Mutating a minibinder against polyhydroxyalkanoic acid synthase

The target is polyhydroxyalkanoic acid synthase from Planctomycetota.

Target sequence, possibly a single domain: MPAFKTEVPHSLGKDAATQRLKDFLDRIAEHYKDQISHLEGDWDENVLTFSLTTYGFTITGKLTVEEDAARVEGQLPLAAVAFRGRIEQSIADELRQELERPA

Starting binder sequence: NDSASQEAAAHLSFHKLLHILGQANFQARLAAARRRRRRALEEGDEEEAEEAEEEEEEVEAEMRRFQRRQRRRLRRFLREMREQQQQQ

Backbone model:
């Protein structure tokens, strides 16, 4: 299975960054629900285990929030492997924008 | 308002991610239909080649509809974000 991973630094600390990402991901899920066939997510403190199905593709993985970084790693379907770099960059851009957003 | 602008940028990045995934799906399906047609022609199976060509055309039509829908969603999203900024 092809893997993907990305890491984004932040200066919020683990607890604040975790709460901010929880709130952000809830807003994203609601806003894009007509494009998402299936979304599962389970937070265990600072670690999210997720599964997202959209346009017939299922992406799975973990988001781990550390004191000074947020890290995503997961699996892509084979058909998406040519897009891995774009997918990683898109996720990184998304996390960076939210973690750098003023309170 | 920088906070609203940065939130809109994060949403736009997620919209781009969804578009990339849809593109990947359609390109994979299109490649499969083209392989099916190529194999049928190599085997001299004209009926299978016609069916594969019809499948290819159907996938291409679906891809064009998907691309149009994504453009409409993006325009709608950008209009909504402009309206939110004007209210702040």

Every structure and binding outcome here comes from computed models of the complex, and none has been measured.

Problem. Suppose we mutate the binder's first helix, L to T at position 17 and Q to I at position 27. Is binding predicted to drop?

Solution. No, it is predicted to stay about level. T17 gives up leucine's packing against target I87, but hydrogen bonds to target S90 and E94. I27 rests on target F83, which glutamine only grazes. Gains and losses may cancel. The starting design remains the baseline, our best design so far.

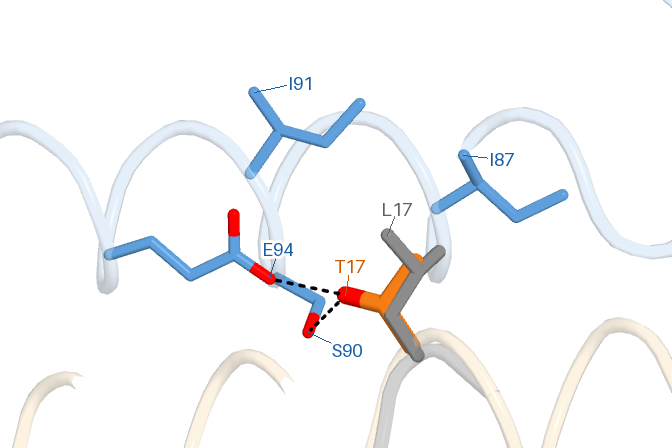
L to T at position 17 beside target I87, S90, I91 and E94, with the old side chain gray, the new one orange and target residues blue. Dashes in these pictures mark polar contacts in a single prediction; the discussion ignores those that don't recur across predictions.

Problem. With L to I at position 18 and I to A at position 20, does the mutant have less predicted affinity than the baseline?

Solution. Yes, less. In the baseline, L18 lies against target Y32, Q35 and T54, while I20 covers target F83, R86 and I87. The mutant cannot be placed reliably. Reshaping one hydrophobic side chain and shortening another may loosen both patches.

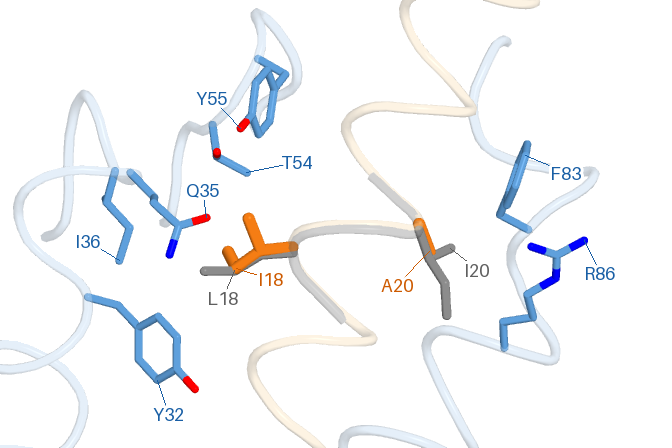
L to I at position 18 and I to A at position 20, with target Y32, Q35, T54, F83 and R86.

Problem. How does a mutant with A to F at position 10 and H to T at position 11 compare with the baseline in predicted affinity?

Solution. It falls short. Binder A10 sits against target F24, and H11 meets target I28, H31 and Y32. Phenylalanine may crowd the first site, or threonine underfill the second, but we have no dependable model to check.

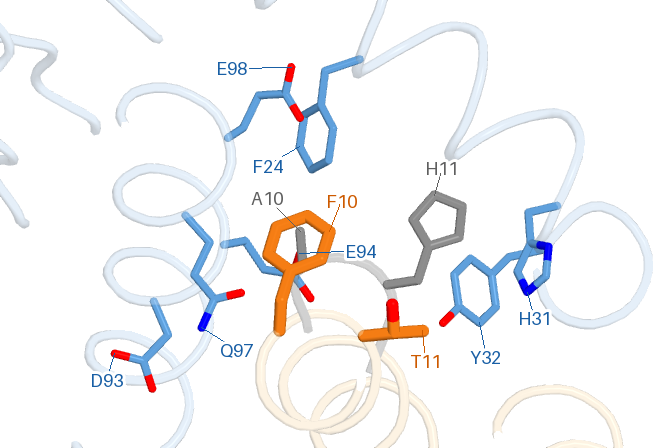
A to F at position 10 and H to T at position 11, with target F24, H31, Y32 and E94.

Problem. Does H to M at position 15 raise, lower or preserve predicted binding?

Solution. It raises it. Histidine only brushes target Y32, whereas methionine packs against it, and binder H11 gains a hydrogen bond to the same tyrosine. A flexible, nonpolar side chain plausibly fits the aromatic ring better. This mutant becomes the baseline.

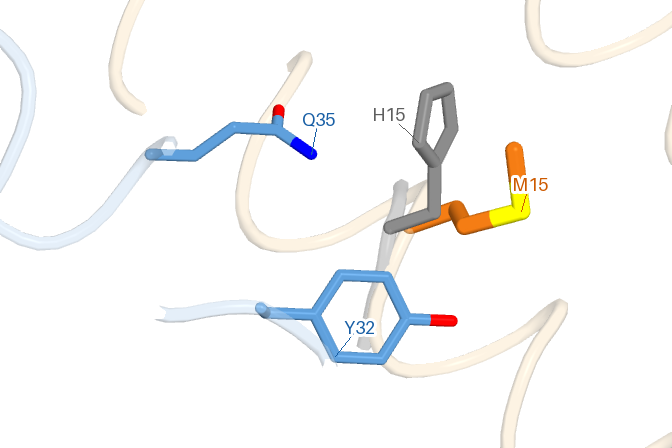
H to M at position 15, with target Y32 and Q35.

Problem. Take N to D at position 25 and Q to M at position 70. Is this mutant predicted to bind more strongly?

Solution. No, far more weakly, and its placement is uncertain. Binder N25 hydrogen bonds to the backbone of target Y55 and touches target F57. Aspartate lacks the amide's hydrogen bond donor and brings a charge, which may be costly here. Yet Q70, on the second helix, lightly contacts target Q35 and Y55, so either mutation could contribute.

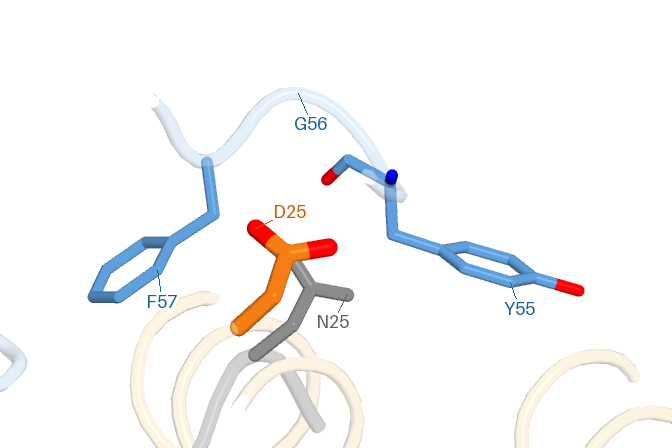
N to D at position 25, with target Y55, G56 and F57.

Problem. How does S to R at position 13 alter predicted recognition of the target?

Solution. Recognition worsens. Binder S13 lies against target D93 and E94 and hydrogen bonds to target Q97. Arginine looks attractive beside two acids, but no convincing complex emerges. Perhaps the site is too tight for it.

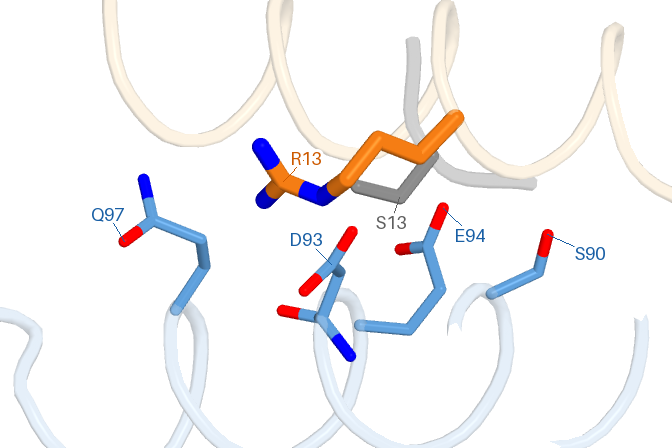
S to R at position 13, with target S90, D93, E94 and Q97.

Problem. Suppose we introduce L to I at position 17 and L to A at position 18. Is binding predicted to drop?

Solution. Yes, sharply, and the model settles on no clear arrangement. Binder L17 normally meets target I87, S90 and I91. Isoleucine branches nearer the backbone and may fit less well, while alanine probably cannot replace L18 against target Y32, Q35 and T54.

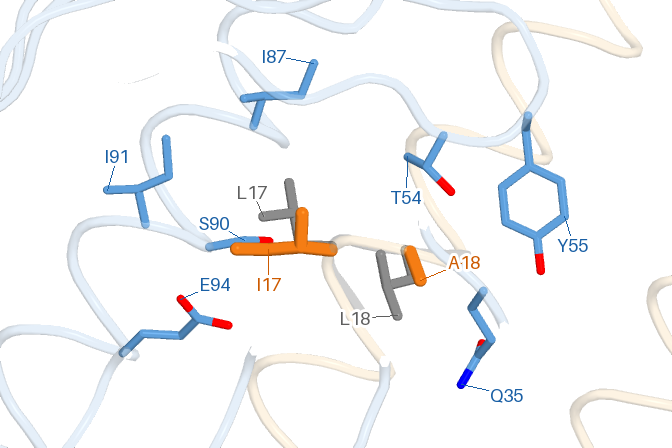
L to I at position 17 and L to A at position 18, with target Q35, T54, I87, S90 and I91.

Problem. Does F to Y at position 14 leave the binder with less predicted affinity?

Solution. Yes, it does. Both rings contact target I28, Y32, I36 and E94, so the contacts alone do not explain the loss. One possibility is that the added hydroxyl is costly to bury in largely hydrophobic surroundings.

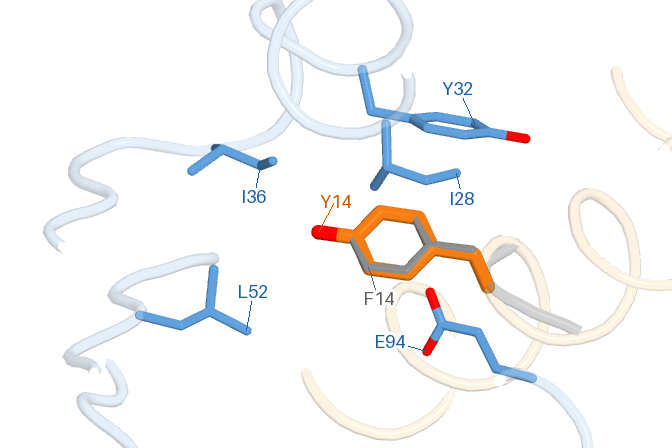
F to Y at position 14, with target I28, Y32, I36, L52 and E94.

Problem. How does the mutant with E to D at position 7 compare with the baseline in predicted affinity?

Solution. It matches closely. The shorter acid keeps the salt bridge to target R27, although it sits near the like charge of target E98. Either length seems acceptable, and the baseline keeps E7.

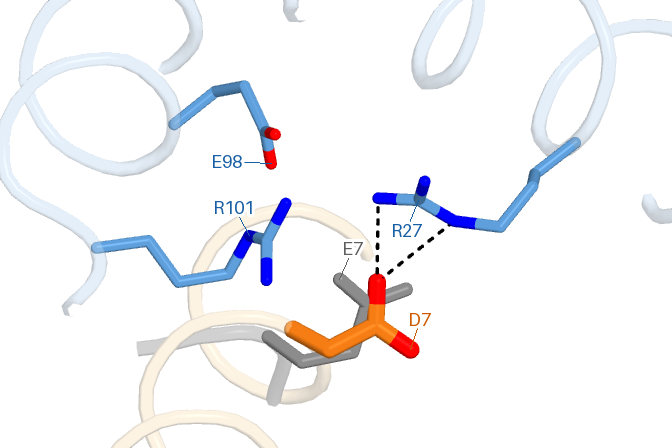
E to D at position 7, with target R27, E98 and R101.

Problem. Do A to F at position 9 and L to F at position 18 together raise, lower or preserve predicted binding?

Solution. They lower it greatly. Binder A9 faces target Q97, and L18 already fits against target Y32, Q35 and T54. Either new ring might hold the helix away from the target, though the mutant's structure is too uncertain to tell.

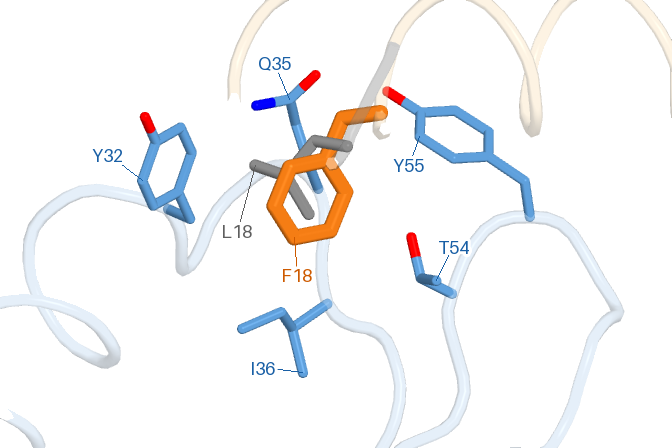
L to F at position 18, with target Y32, Q35, I36, T54 and Y55.

Problem. Now combine L to I at position 18 with A to K at position 24. Is predicted binding stronger?

Solution. No, much weaker, with no trustworthy complex. Binder A24 nestles among target F57, A80 and F83, a nonpolar site likely to resist a long, charged lysine. Isoleucine may also disturb the packing on target Y32. Every mutant that replaces L18 has done worse, but each carries another mutation too.

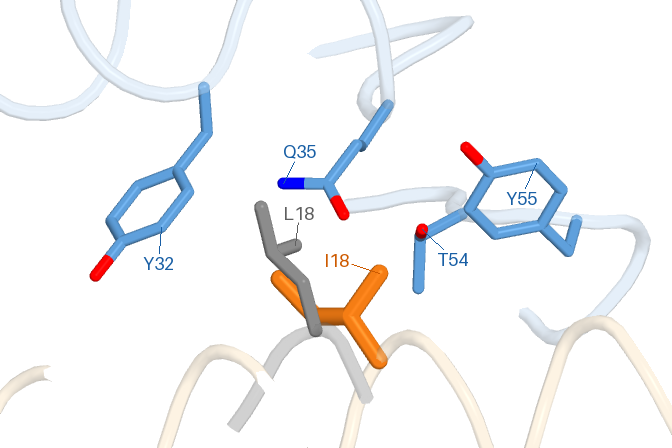
L to I at position 18, with target Y32, Q35, T54 and Y55.

Problem. How do H to R at position 19 and R to E at position 69 alter predicted recognition?

Solution. Recognition improves. Neither position, one on each helix, makes a lasting target contact before or after. Elsewhere, binder R73 gains a salt bridge to target D34. The effect may be indirect, with the new charges steadying the helices or repositioning R73. Both mutations join M15 in the baseline.

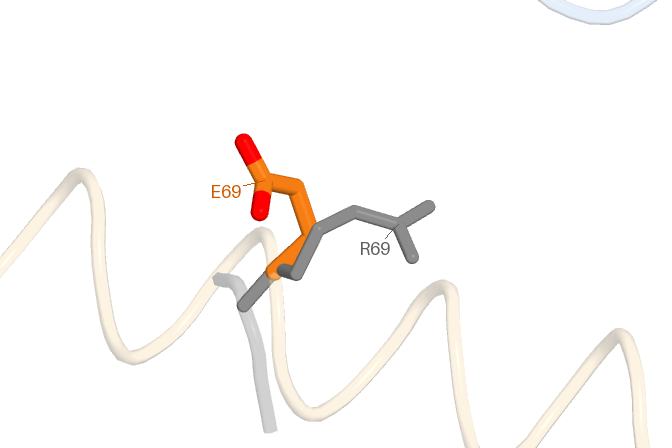
R to E at position 69, with no target residue near enough to draw.

Problem. Assume M to Y at position 15 and N to Q at position 25. Is binding predicted to drop?

Solution. Yes, steeply, leaving the binder without a reliable position. Tyrosine may be too bulky to replace methionine against target Y32. Glutamine keeps the amide, but its extra length may spoil the hydrogen bond to the backbone of target Y55. We cannot separate these effects.

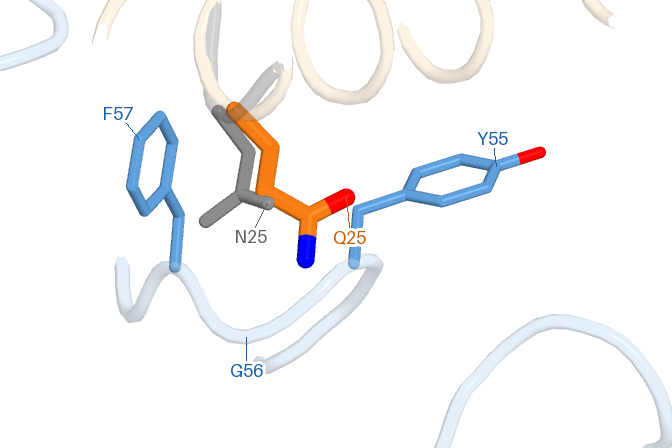
N to Q at position 25, with target Y55, G56 and F57.

Problem. With M to H at position 15 and Q to M at position 23, does the mutant retain less predicted affinity?

Solution. Yes, it retains less. H15 still packs against target Y32, while M23 skims target F83 and loses glutamine's faint contact with target R86. These small changes explain little, although the result agrees with the earlier preference for M15.

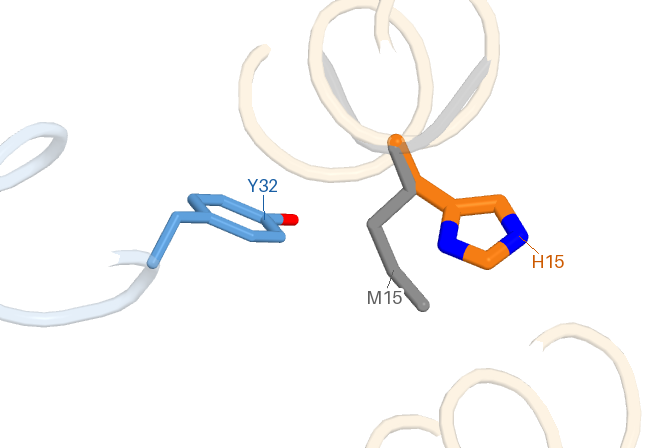
M to H at position 15, with target Y32.

Problem. Is a mutant with A to L at position 24 and Q to S at position 70 predicted to bind more strongly?

Solution. No, far more weakly, and the complex is poorly defined. Leucine is nonpolar, but may be too large for alanine's place against target F57 and F83, as lysine may have been. Serine may also be too short to keep the hydrogen bond from Q70 to target Y55.

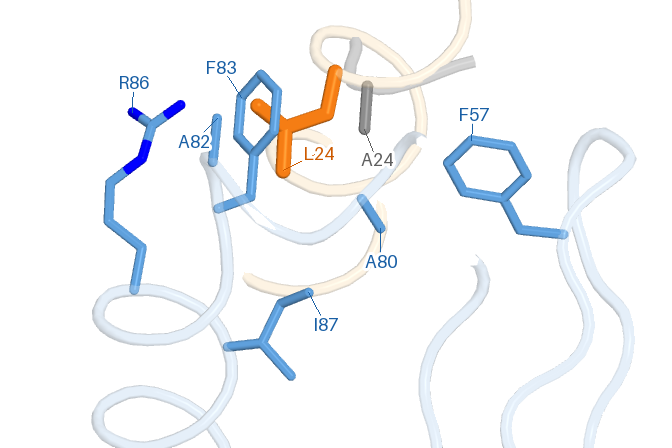
A to L at position 24, laid onto the baseline's pose, with target F57, A80, F83 and I87.

Problem. Do Q to R at position 6 and L to A at position 21 raise, lower or preserve predicted binding?

Solution. They raise it greatly. Where Q6 rests on target P102, R6 forms a salt bridge with target E100, hydrogen bonds to that residue's backbone and to target Q97, and packs along target R101. Its length and positive charge seem well suited here. A21 trades leucine's contacts with target T54, I59 and I87 for target F57, perhaps letting the helix settle differently. Binder S3 gains a hydrogen bond to target P102, while binder A10, H11 and S13 lose hydrogen bonds. We keep both mutations without knowing how to divide the credit.

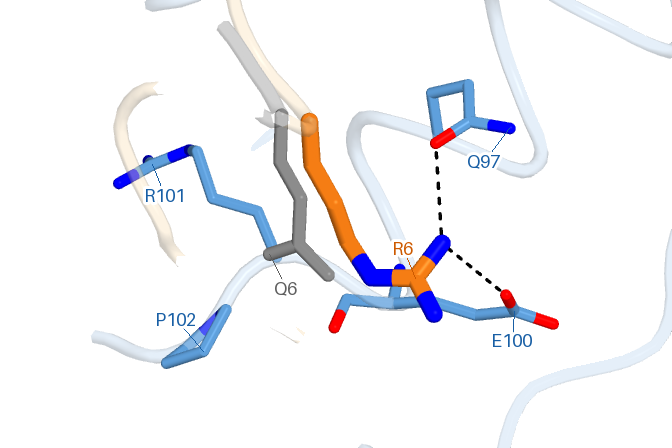
Q to R at position 6, with target Q97, E100, R101 and P102.

The best design overall carries R6, M15, R19, A21 and E69. Its interface is confidently modelled, and it is predicted to bind far better than the starting design.

Final binder sequence: NDSASREAAAHLSFMKLLRIAGQANFQARLAAARRRRRRALEEGDEEEAEEAEEEEEEVEAEMRRFQREQRRRLRRFLREMREQQQQQ

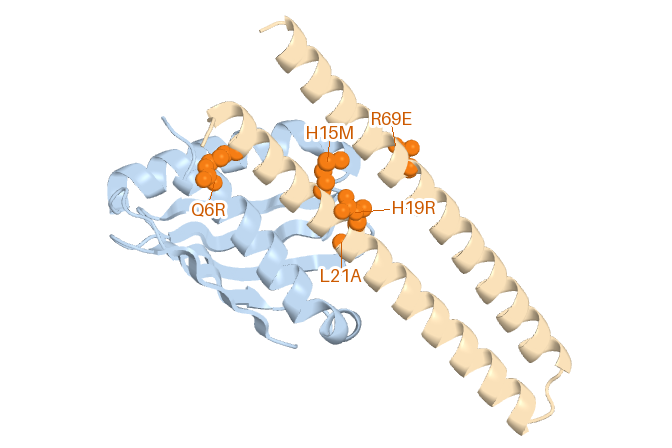
The final complex, with the target pale blue, the binder pale orange and side chains that differ from the start as orange spheres.

What does this target want? The predictions favor a first helix with a nonpolar face: F14, M15 and L18 around target Y32, and L17 and I20 against target I87, although threonine at 17 is tolerated alongside I27. They favor small side chains at binder positions 9, 10, 13, 21 and 24, with only position 13 tested alone.

Around that face, they favor R6 near target E100, an acid at 7 for target R27, the amides N25 and Q70 near target Y55, and R73 reaching target D34, perhaps helped by R19 and E69. They argue against arginine at 13, tyrosine at 14 and histidine at 15. Less certainly, because the mutations come in pairs, they argue against enlarging the alanines or replacing L18 or N25.